The target is a DUF3291 domain-containing protein from Pseudomonadota, and the sequence used may represent a single domain of it. The binding site lies toward its C-terminus, where a helical stretch and the loops that follow present a mixture of charged and nonpolar side chains.

Target sequence: MAILAQFDLVKPKHLKSDPRMDGFYSSTAYVNGLADAHPGFIWREVQDNQQLLDELWGEGYLYTLSLWKSPAALKDFLYKTPHNDFRLRGAEWFLPISKPRVVMWWVDEGHIPTLYEAHQRLQLLWEIGPSREAFDLKSSESAMVLS

The binder is a largely helical miniprotein of 85 residues.

Starting binder sequence: QLFDFSQLTEAEERSFQSMLRSGMSLRAAYAEVVDAALSRLGQRPRRSSSRAAASGLTPEEDEREFAEFKRVARRILRRQWQKEQ

Backbone model:
Amino acid sequence: MAILAQFDLVKPKHLKSDPRMDGFYSSTAYVNGLADAHPGFIWREVQDNQQLLDELWGEGYLYTLSLWKSPAALKDFLYKTPHNDFRLRGAEWFLPISKPRVVMWWVDEGHIPTLYEAHQRLQLLWEIGPSREAFDLKSSESAMVLS
Amino acid sequence: QLFDFSQLTEAEERSFQSMLRSGMSLRAAYAEVVDAALSRLGQRPRRSSSRAAASGLTPEEDEREFAEFKRVARRILRRQWQKEQ
Repeated sequence: MAILAQFDLVKPKHLKSDPRMDGFYSSTAYVNGLADAHPGFIWREVQDNQQLLDELWGEGYLYTLSLWKSPAALKDFLYKTPHNDFRLRGAEWFLPISKPRVVMWWVDEGHIPTLYEAHQRLQLLWEIGPSREAFDLKSSESAMVLS
Repeated sequence: QLFDFSQLTEAEERSFQSMLRSGMSLRAAYAEVVDAALSRLGQRPRRSSSRAAASGLTPEEDEREFAEFKRVARRILRRQWQKEQ
């Protein structure tokens, strides 16, 4: 049975200590709890991988890496829970990234993705656009991405 | 001279898709696919330390070949997905 992996990369505008970031950092435990309680949620990376992230993307990035039962479940969490209020405020906290910063792909049940794996999937999305091997939310409902 | 991607076999295209599914970068998968095809055609494989220097391609030719491969890759992945329907 195929499970949806999702990687989301952001670049904060300000240092963690800057009060302009308080809304983001004070909300992360709440938002993670919303995800944890969601019926379609499977797993989230909690390991601190900042050294590897810096090596792959340069300093100043943050990421999330998670597993979901389906694209529909992920969309429900993102847009139909209080997470949506957090998402709409993203421009307050994060620099725009001119290339896609969110990528999804299918994994087998029991597979735990790594940051390096997610990096390769995002690079693939950048290089050749959406495909079954790397896609975004817009293309997740098309026949191209069905497993 | 640049590789003619119309010469890729269906088996080489499936191997390419498998390489991507395993997490291989697009550029690494490209290098493996070209070397596999060259070997099948009885030609010298290219060296991996610097494709332009090892292959006899200029840096501009190497990037042009890779750009063409990206277009081919989109078509390969589309065809393979359609076969899985």

All structures and binding outcomes here are computed predictions, and none comes from an experiment. Each trial makes one substitution in the reference, the best design so far, and is compared with it. The starting binder is the first reference.

## Trial 1: Arg74Val

Arg74, in the binder's fourth helix, lies against target Ile128 and hydrogen-bonds to the backbone of Glu127 and Ile128. With valine in its place, the binder is predicted to bind much more weakly, and no reliable arrangement of the complex emerges. Valine is short and has no side-chain hydrogen-bond donor, so it probably cannot replace arginine's hold on the target backbone.

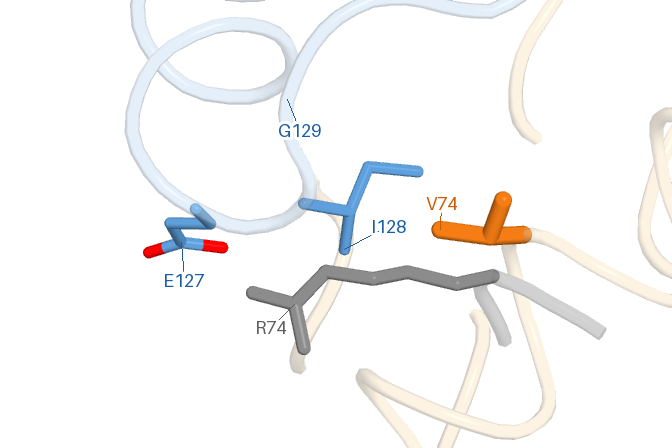
Arg74Val beside target Glu127, Ile128 and Gly129, with the old side chain in gray, the new one in orange and target residues in blue. In every panel, a dashed line is a polar contact in that particular model; the text follows the consensus of the predictions, so the two can differ.

## Trial 2: Arg21Ile

Binder Arg21, in the first helix, rests against target Glu133 and forms a salt bridge with it. It also makes a backbone hydrogen bond with target Arg121 and sits near the like charge of Arg132. Isoleucine here weakens predicted binding and leaves the binder's placement uncertain. Losing the salt bridge plausibly costs more than is gained by relieving repulsion from Arg132.

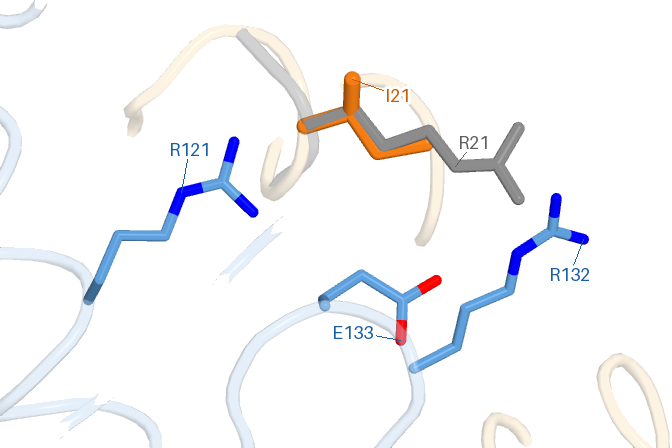
Arg21Ile with target Arg121, Arg132 and Glu133.

## Trial 3: Leu20Phe

Leu20, also in the binder's first helix, makes a nonpolar contact with target Leu124. The phenylalanine variant is predicted to bind more weakly, and its position on the target is unresolved. Both side chains are hydrophobic, which suggests that shape matters: a broad, rigid ring may not fit where a branched leucine does.

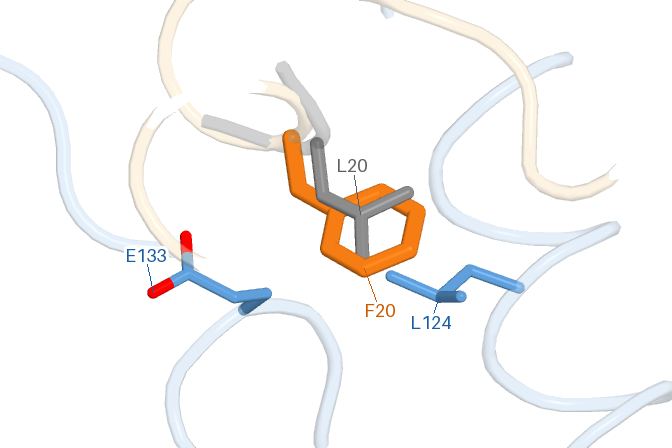
Leu20Phe with target Leu124 and Glu133.

## Trial 4: Lys70Phe

From the fourth helix, binder Lys70 lies along target Glu127 and Ile128. Substituting phenylalanine gives weaker predicted binding, with no dependable model of the complex. Lysine offers a flexible hydrocarbon stem and a positive tip, a combination that may suit neighboring nonpolar and acidic residues better than an aromatic ring.

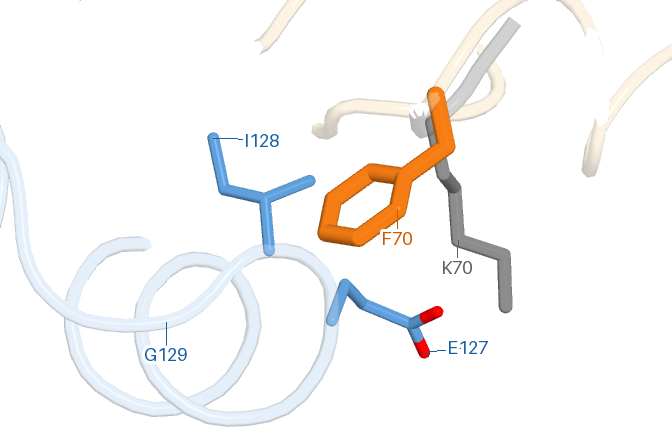
Lys70Phe, laid onto the earlier design's pose, with target Glu127, Ile128 and Gly129.

## Trial 5: Leu20His

Histidine now replaces binder Leu20, the partner of target Leu124. Predicted binding falls sharply, and the binder cannot be placed with confidence. Histidine combines a ring shape with polar nitrogens that are costly to bury against a leucine, which may explain why it fares worse than phenylalanine.

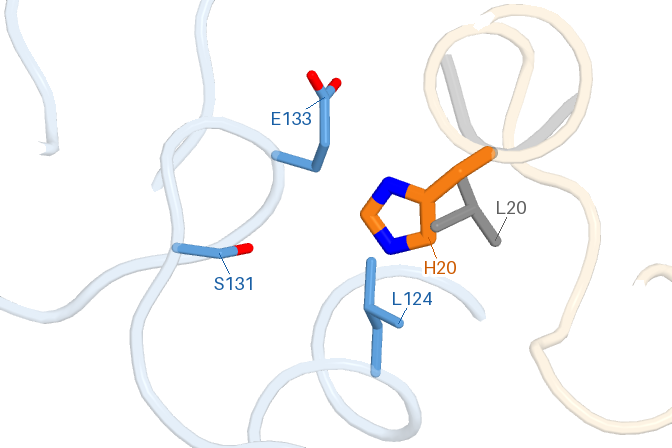
Leu20His, laid onto the earlier design's pose, with target Leu124, Ser131 and Glu133.

## Trial 6: Glu68Leu

Glu68 belongs to the binder's fourth helix and has no consistent contact with the target. With leucine there, the design is predicted to bind more tightly and becomes the reference.

Leu68 makes no lasting contact either, and two interactions disappear elsewhere: the hydrogen bond from binder Gln17 to target Glu133 and the salt bridge from binder Glu84 to target Arg132. The contacts therefore do not explain the gain. Leucine favors helices and might steady the binder's own fold.

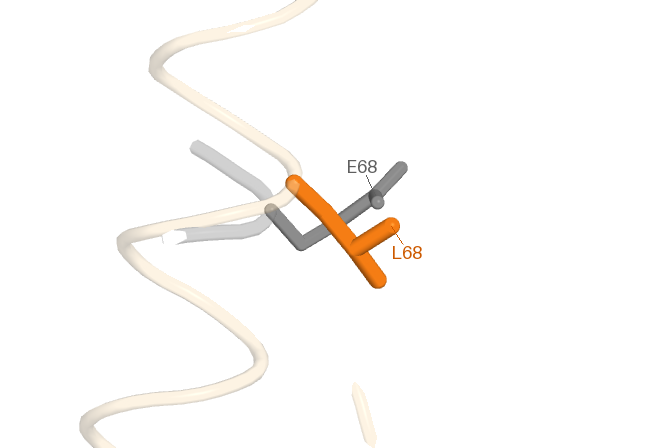
Glu68Leu, with no target residue close enough to be drawn.

## Trial 7: Leu26Phe

Leu26, in the binder's second helix, nestles against target Leu124 and Glu127. The phenylalanine variant is predicted to bind far more weakly and has no well-defined position on the target. Because binder Leu20 also meets Leu124, the two leucines probably form a snug patch with little room for a larger ring.

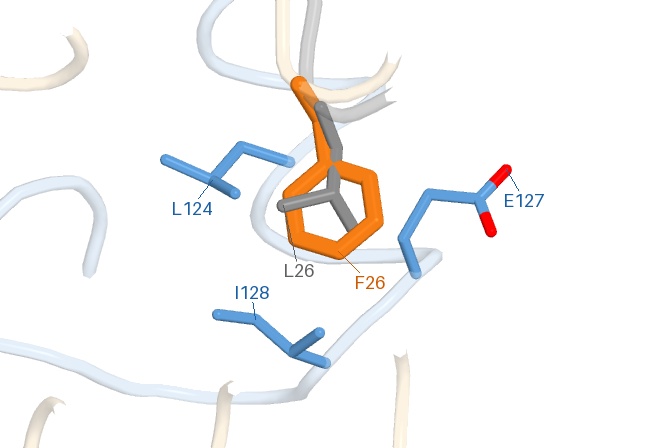
Leu26Phe with target Leu124, Glu127 and Ile128.

## Trial 8: Leu20Lys

This substitution puts lysine where binder Leu20 touches target Leu124. A large loss of predicted binding follows, and the geometry of the complex becomes uncertain. Although the acidic target Glu133 is nearby, any attraction to it seems insufficient to offset placing a charge at a nonpolar contact.

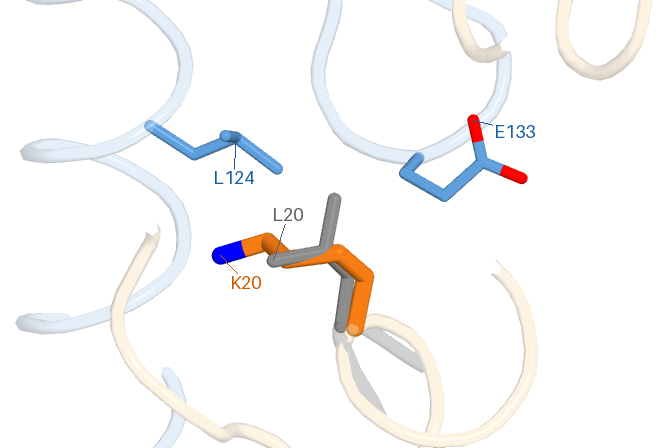
Leu20Lys, laid onto the earlier design's pose, with target Leu124 and Glu133.

## Trial 9: Gly23Asn

Gly23, in the loop between the binder's first two helices, only grazes target Gln120. The asparagine variant is predicted to bind more tightly, so it becomes the reference, carrying Leu68 with it.

Asn23 lies against target Glu117 and Gln120 and hydrogen-bonds to Arg121. Elsewhere, the Gln17 hydrogen bond and Glu84 salt bridge return, and binder Trp81 gains a contact with target Met144. Asparagine tolerates many of the turn conformations open to glycine, so it probably preserves the loop while adding an amide suited to this polar surface.

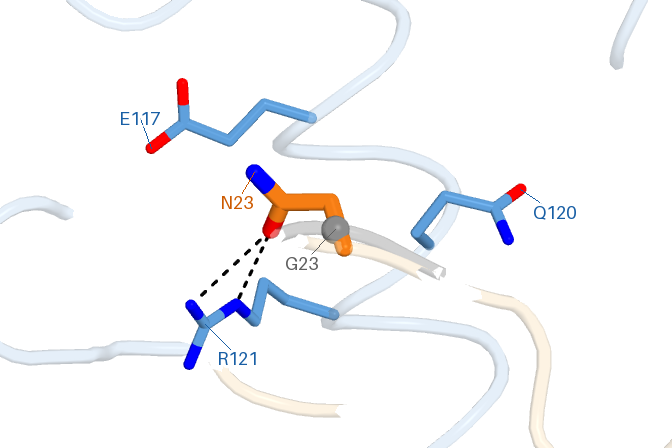
Gly23Asn with target Glu117, Gln120 and Arg121.

## Trial 10: Leu20Arg

Arginine takes the place of binder Leu20 opposite target Leu124. The design is predicted to bind much more weakly, with no trustworthy docked structure. Together with the phenylalanine, histidine and lysine results, this suggests that the position needs a compact hydrophobic side chain and tolerates polarity even less than extra bulk.

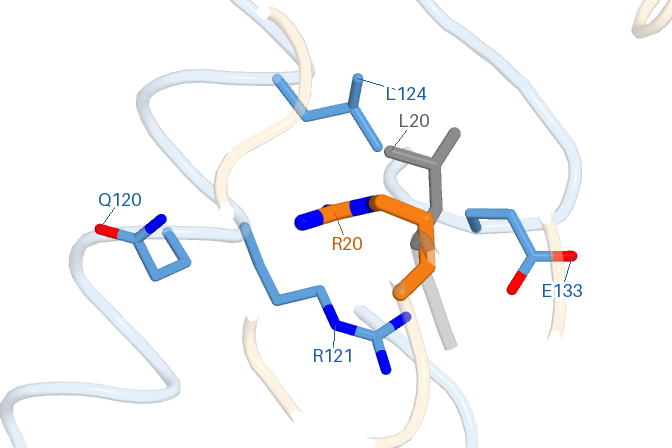
Leu20Arg, laid onto the earlier design's pose, with target Gln120, Arg121, Leu124 and Glu133.

## Trial 11: Lys70Leu

In the present reference, binder Lys70 leans on target Ile128. Changing it to leucine weakens predicted binding.

Leu70 no longer meets Ile128 and only brushes Glu127. Binder Leu77 picks up a contact with Ile128, and Gln17 one with target Glu133, but these do not compensate. As with phenylalanine, hydrophobicity alone seems a poor replacement for lysine's reach and charge.

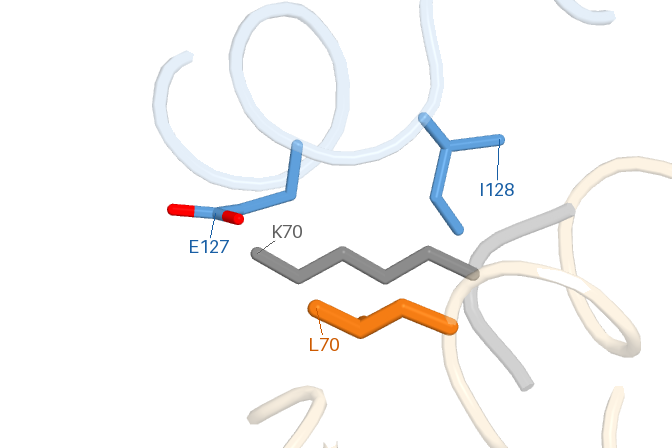
Lys70Leu with target Glu127 and Ile128.

## Trial 12: Arg21Tyr

Tyrosine replaces binder Arg21, which pairs with target Glu133, lies near Arg132 and shares a backbone hydrogen bond with Arg121. The variant is predicted to bind more weakly.

Tyr21 keeps the backbone bond and adds a hydrogen bond to target Asp108, but loses the interactions with Glu133. Binder Leu20 now touches Glu133, and Trp81 touches target Ser131. These additions apparently count for less than the lost salt bridge, consistent with the isoleucine result.

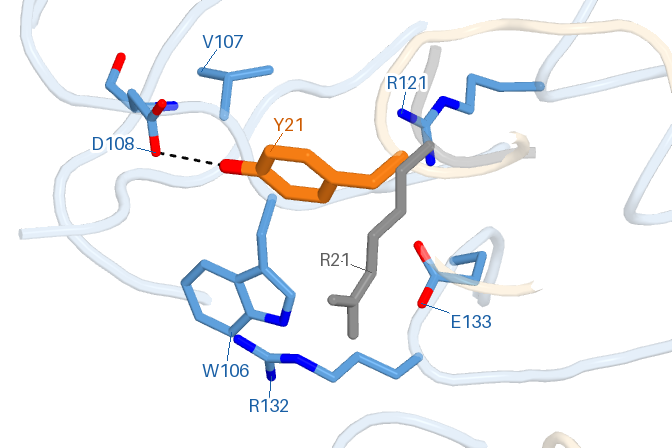
Arg21Tyr with target Asp108, Arg121, Arg132 and Glu133 among the residues shown.

## Trial 13: Arg74Phe

Binder Arg74 makes only a glancing contact with target Ile128 in this reference. With phenylalanine substituted, predicted binding is far weaker and the binder finds no convincing placement.

So light a contact does not by itself explain the loss. However, arginine bonds to the target backbone in the starting design, and neither valine nor phenylalanine can do that with its side chain. A long hydrogen-bond donor may matter here even when one model shows it loosely engaged.

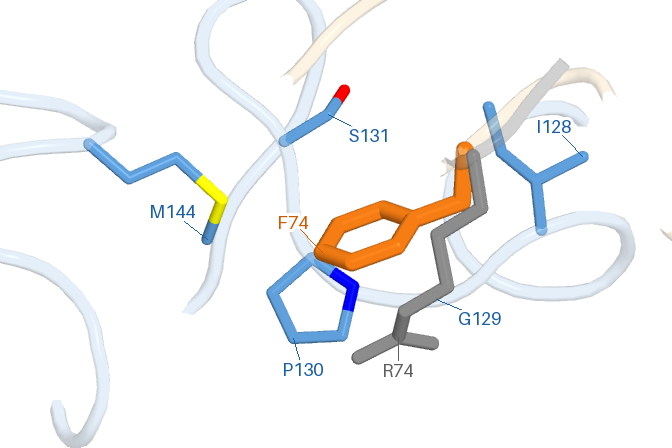
Arg74Phe with target Ile128, Gly129, Pro130, Ser131 and Met144.

## Trial 14: Arg21Glu

Glutamate reverses the charge of binder Arg21, which bridges to target Glu133 close to Arg132. The result is much weaker predicted binding.

The backbone hydrogen bond with target Arg121 survives, but Glu21 now faces a like charge in Glu133, and binder Gln17 loses its hydrogen bond to that residue. Glu133 thus appears to set the charge preference despite the nearby arginines: both neutral replacements do harm, and the acidic one does more.

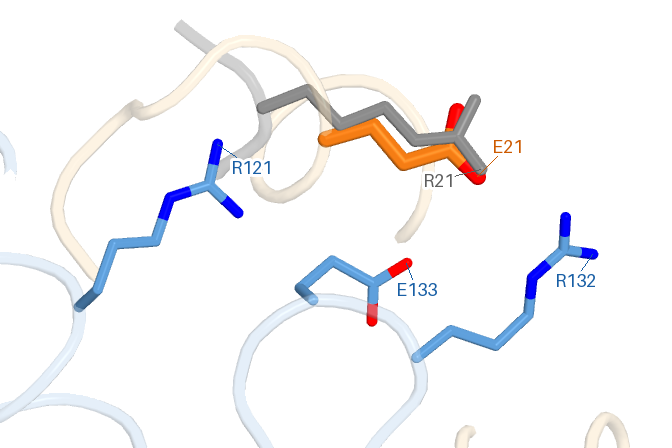
Arg21Glu with target Arg121, Arg132 and Glu133.

## Trial 15: Pro45Gly

Pro45 sits in a binder loop and has no persistent contact with the target. The glycine variant is predicted to bind more tightly and takes over as the reference, retaining Asn23 and Leu68.

Gly45 also stays clear of the target, so contacts offer no explanation. Exchanging a constrained backbone for a flexible one may let the helices settle more favorably, though this is conjecture.

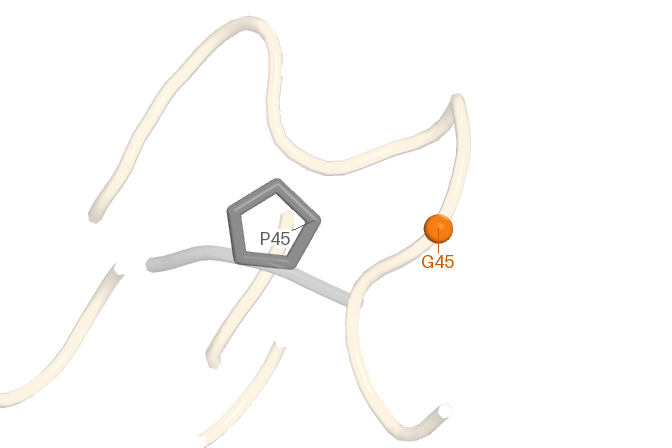
Pro45Gly, with the old binder laid onto the new pose and no target residue close enough to be drawn.

## Trial 16: Asn23Gly

Binder Asn23 touches target Glu117 and Gln120 and hydrogen-bonds to Arg121. Returning it to glycine makes predicted binding far weaker, so asparagine stays.

Gly23 retains only a faint contact with Gln120. The reversal supports the inference that the asparagine side chain contributes directly, and that it still does so with glycine at position 45.

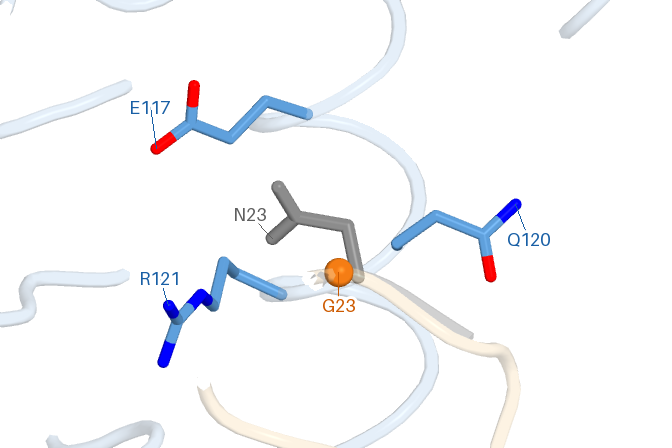
Asn23Gly with target Glu117, Gln120 and Arg121.

## Trial 17: Phe66Tyr

Phe66, in the binder's fourth helix, has no regular contact with the target. With tyrosine, predicted binding is essentially unchanged, and the reference keeps phenylalanine.

Tyr66 does form a hydrogen bond to target Glu127. At the edge of an interface, such a bond may simply replace bonds to water and bring little net benefit.

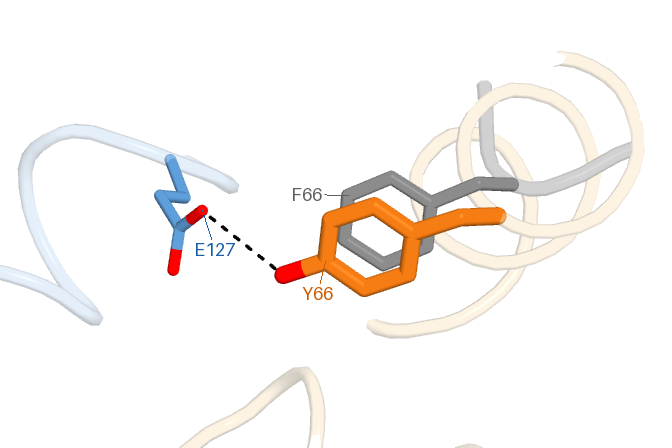
Phe66Tyr with target Glu127.

## The resulting design

The best design combines Gly23Asn, Pro45Gly and Glu68Leu. It is predicted to bind much more tightly than the starting binder, and its interface is modelled with confidence.

Final binder sequence: QLFDFSQLTEAEERSFQSMLRSNMSLRAAYAEVVDAALSRLGQRGRRSSSRAAASGLTPEEDEREFALFKRVARRILRRQWQKEQ

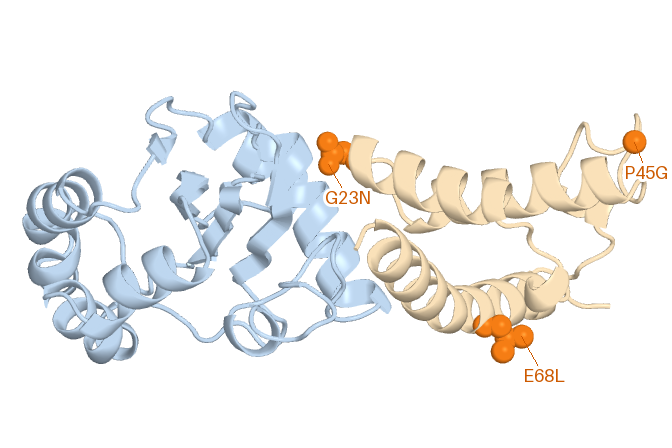
The whole final complex, with the target in pale blue, the binder in pale orange and side chains that differ from the start as orange spheres.

## What the target asks of a binder

The predictions favor compact hydrophobic side chains around target Leu124, supplied by binder Leu20 and Leu26. Beside this patch they favor a positive charge at position 21 to pair with target Glu133, and asparagine at position 23 to meet target Glu117, Gln120 and Arg121.

In the fourth helix, long basic side chains are preferred. Binder Lys70 and Arg74 both rest against target Ile128, and Arg74 hydrogen-bonds to its backbone. Binder Ala73 also touches Ile128, Leu77 meets target Ser131 and Glu133, and Trp81 lies against target Arg132, Met144 and Ser147 while bonding to the backbone of Ala143. These three binder positions are not varied, so their preferences remain untested. Away from the interface, Gly45 and Leu68 are favored for reasons the contacts do not reveal.

The predictions argue against phenylalanine at positions 20 and 26, polar or charged residues at 20, glycine at 23, and nonpolar replacements at 70 and 74. At position 21, they disfavor giving up the positive charge and, above all, reversing it.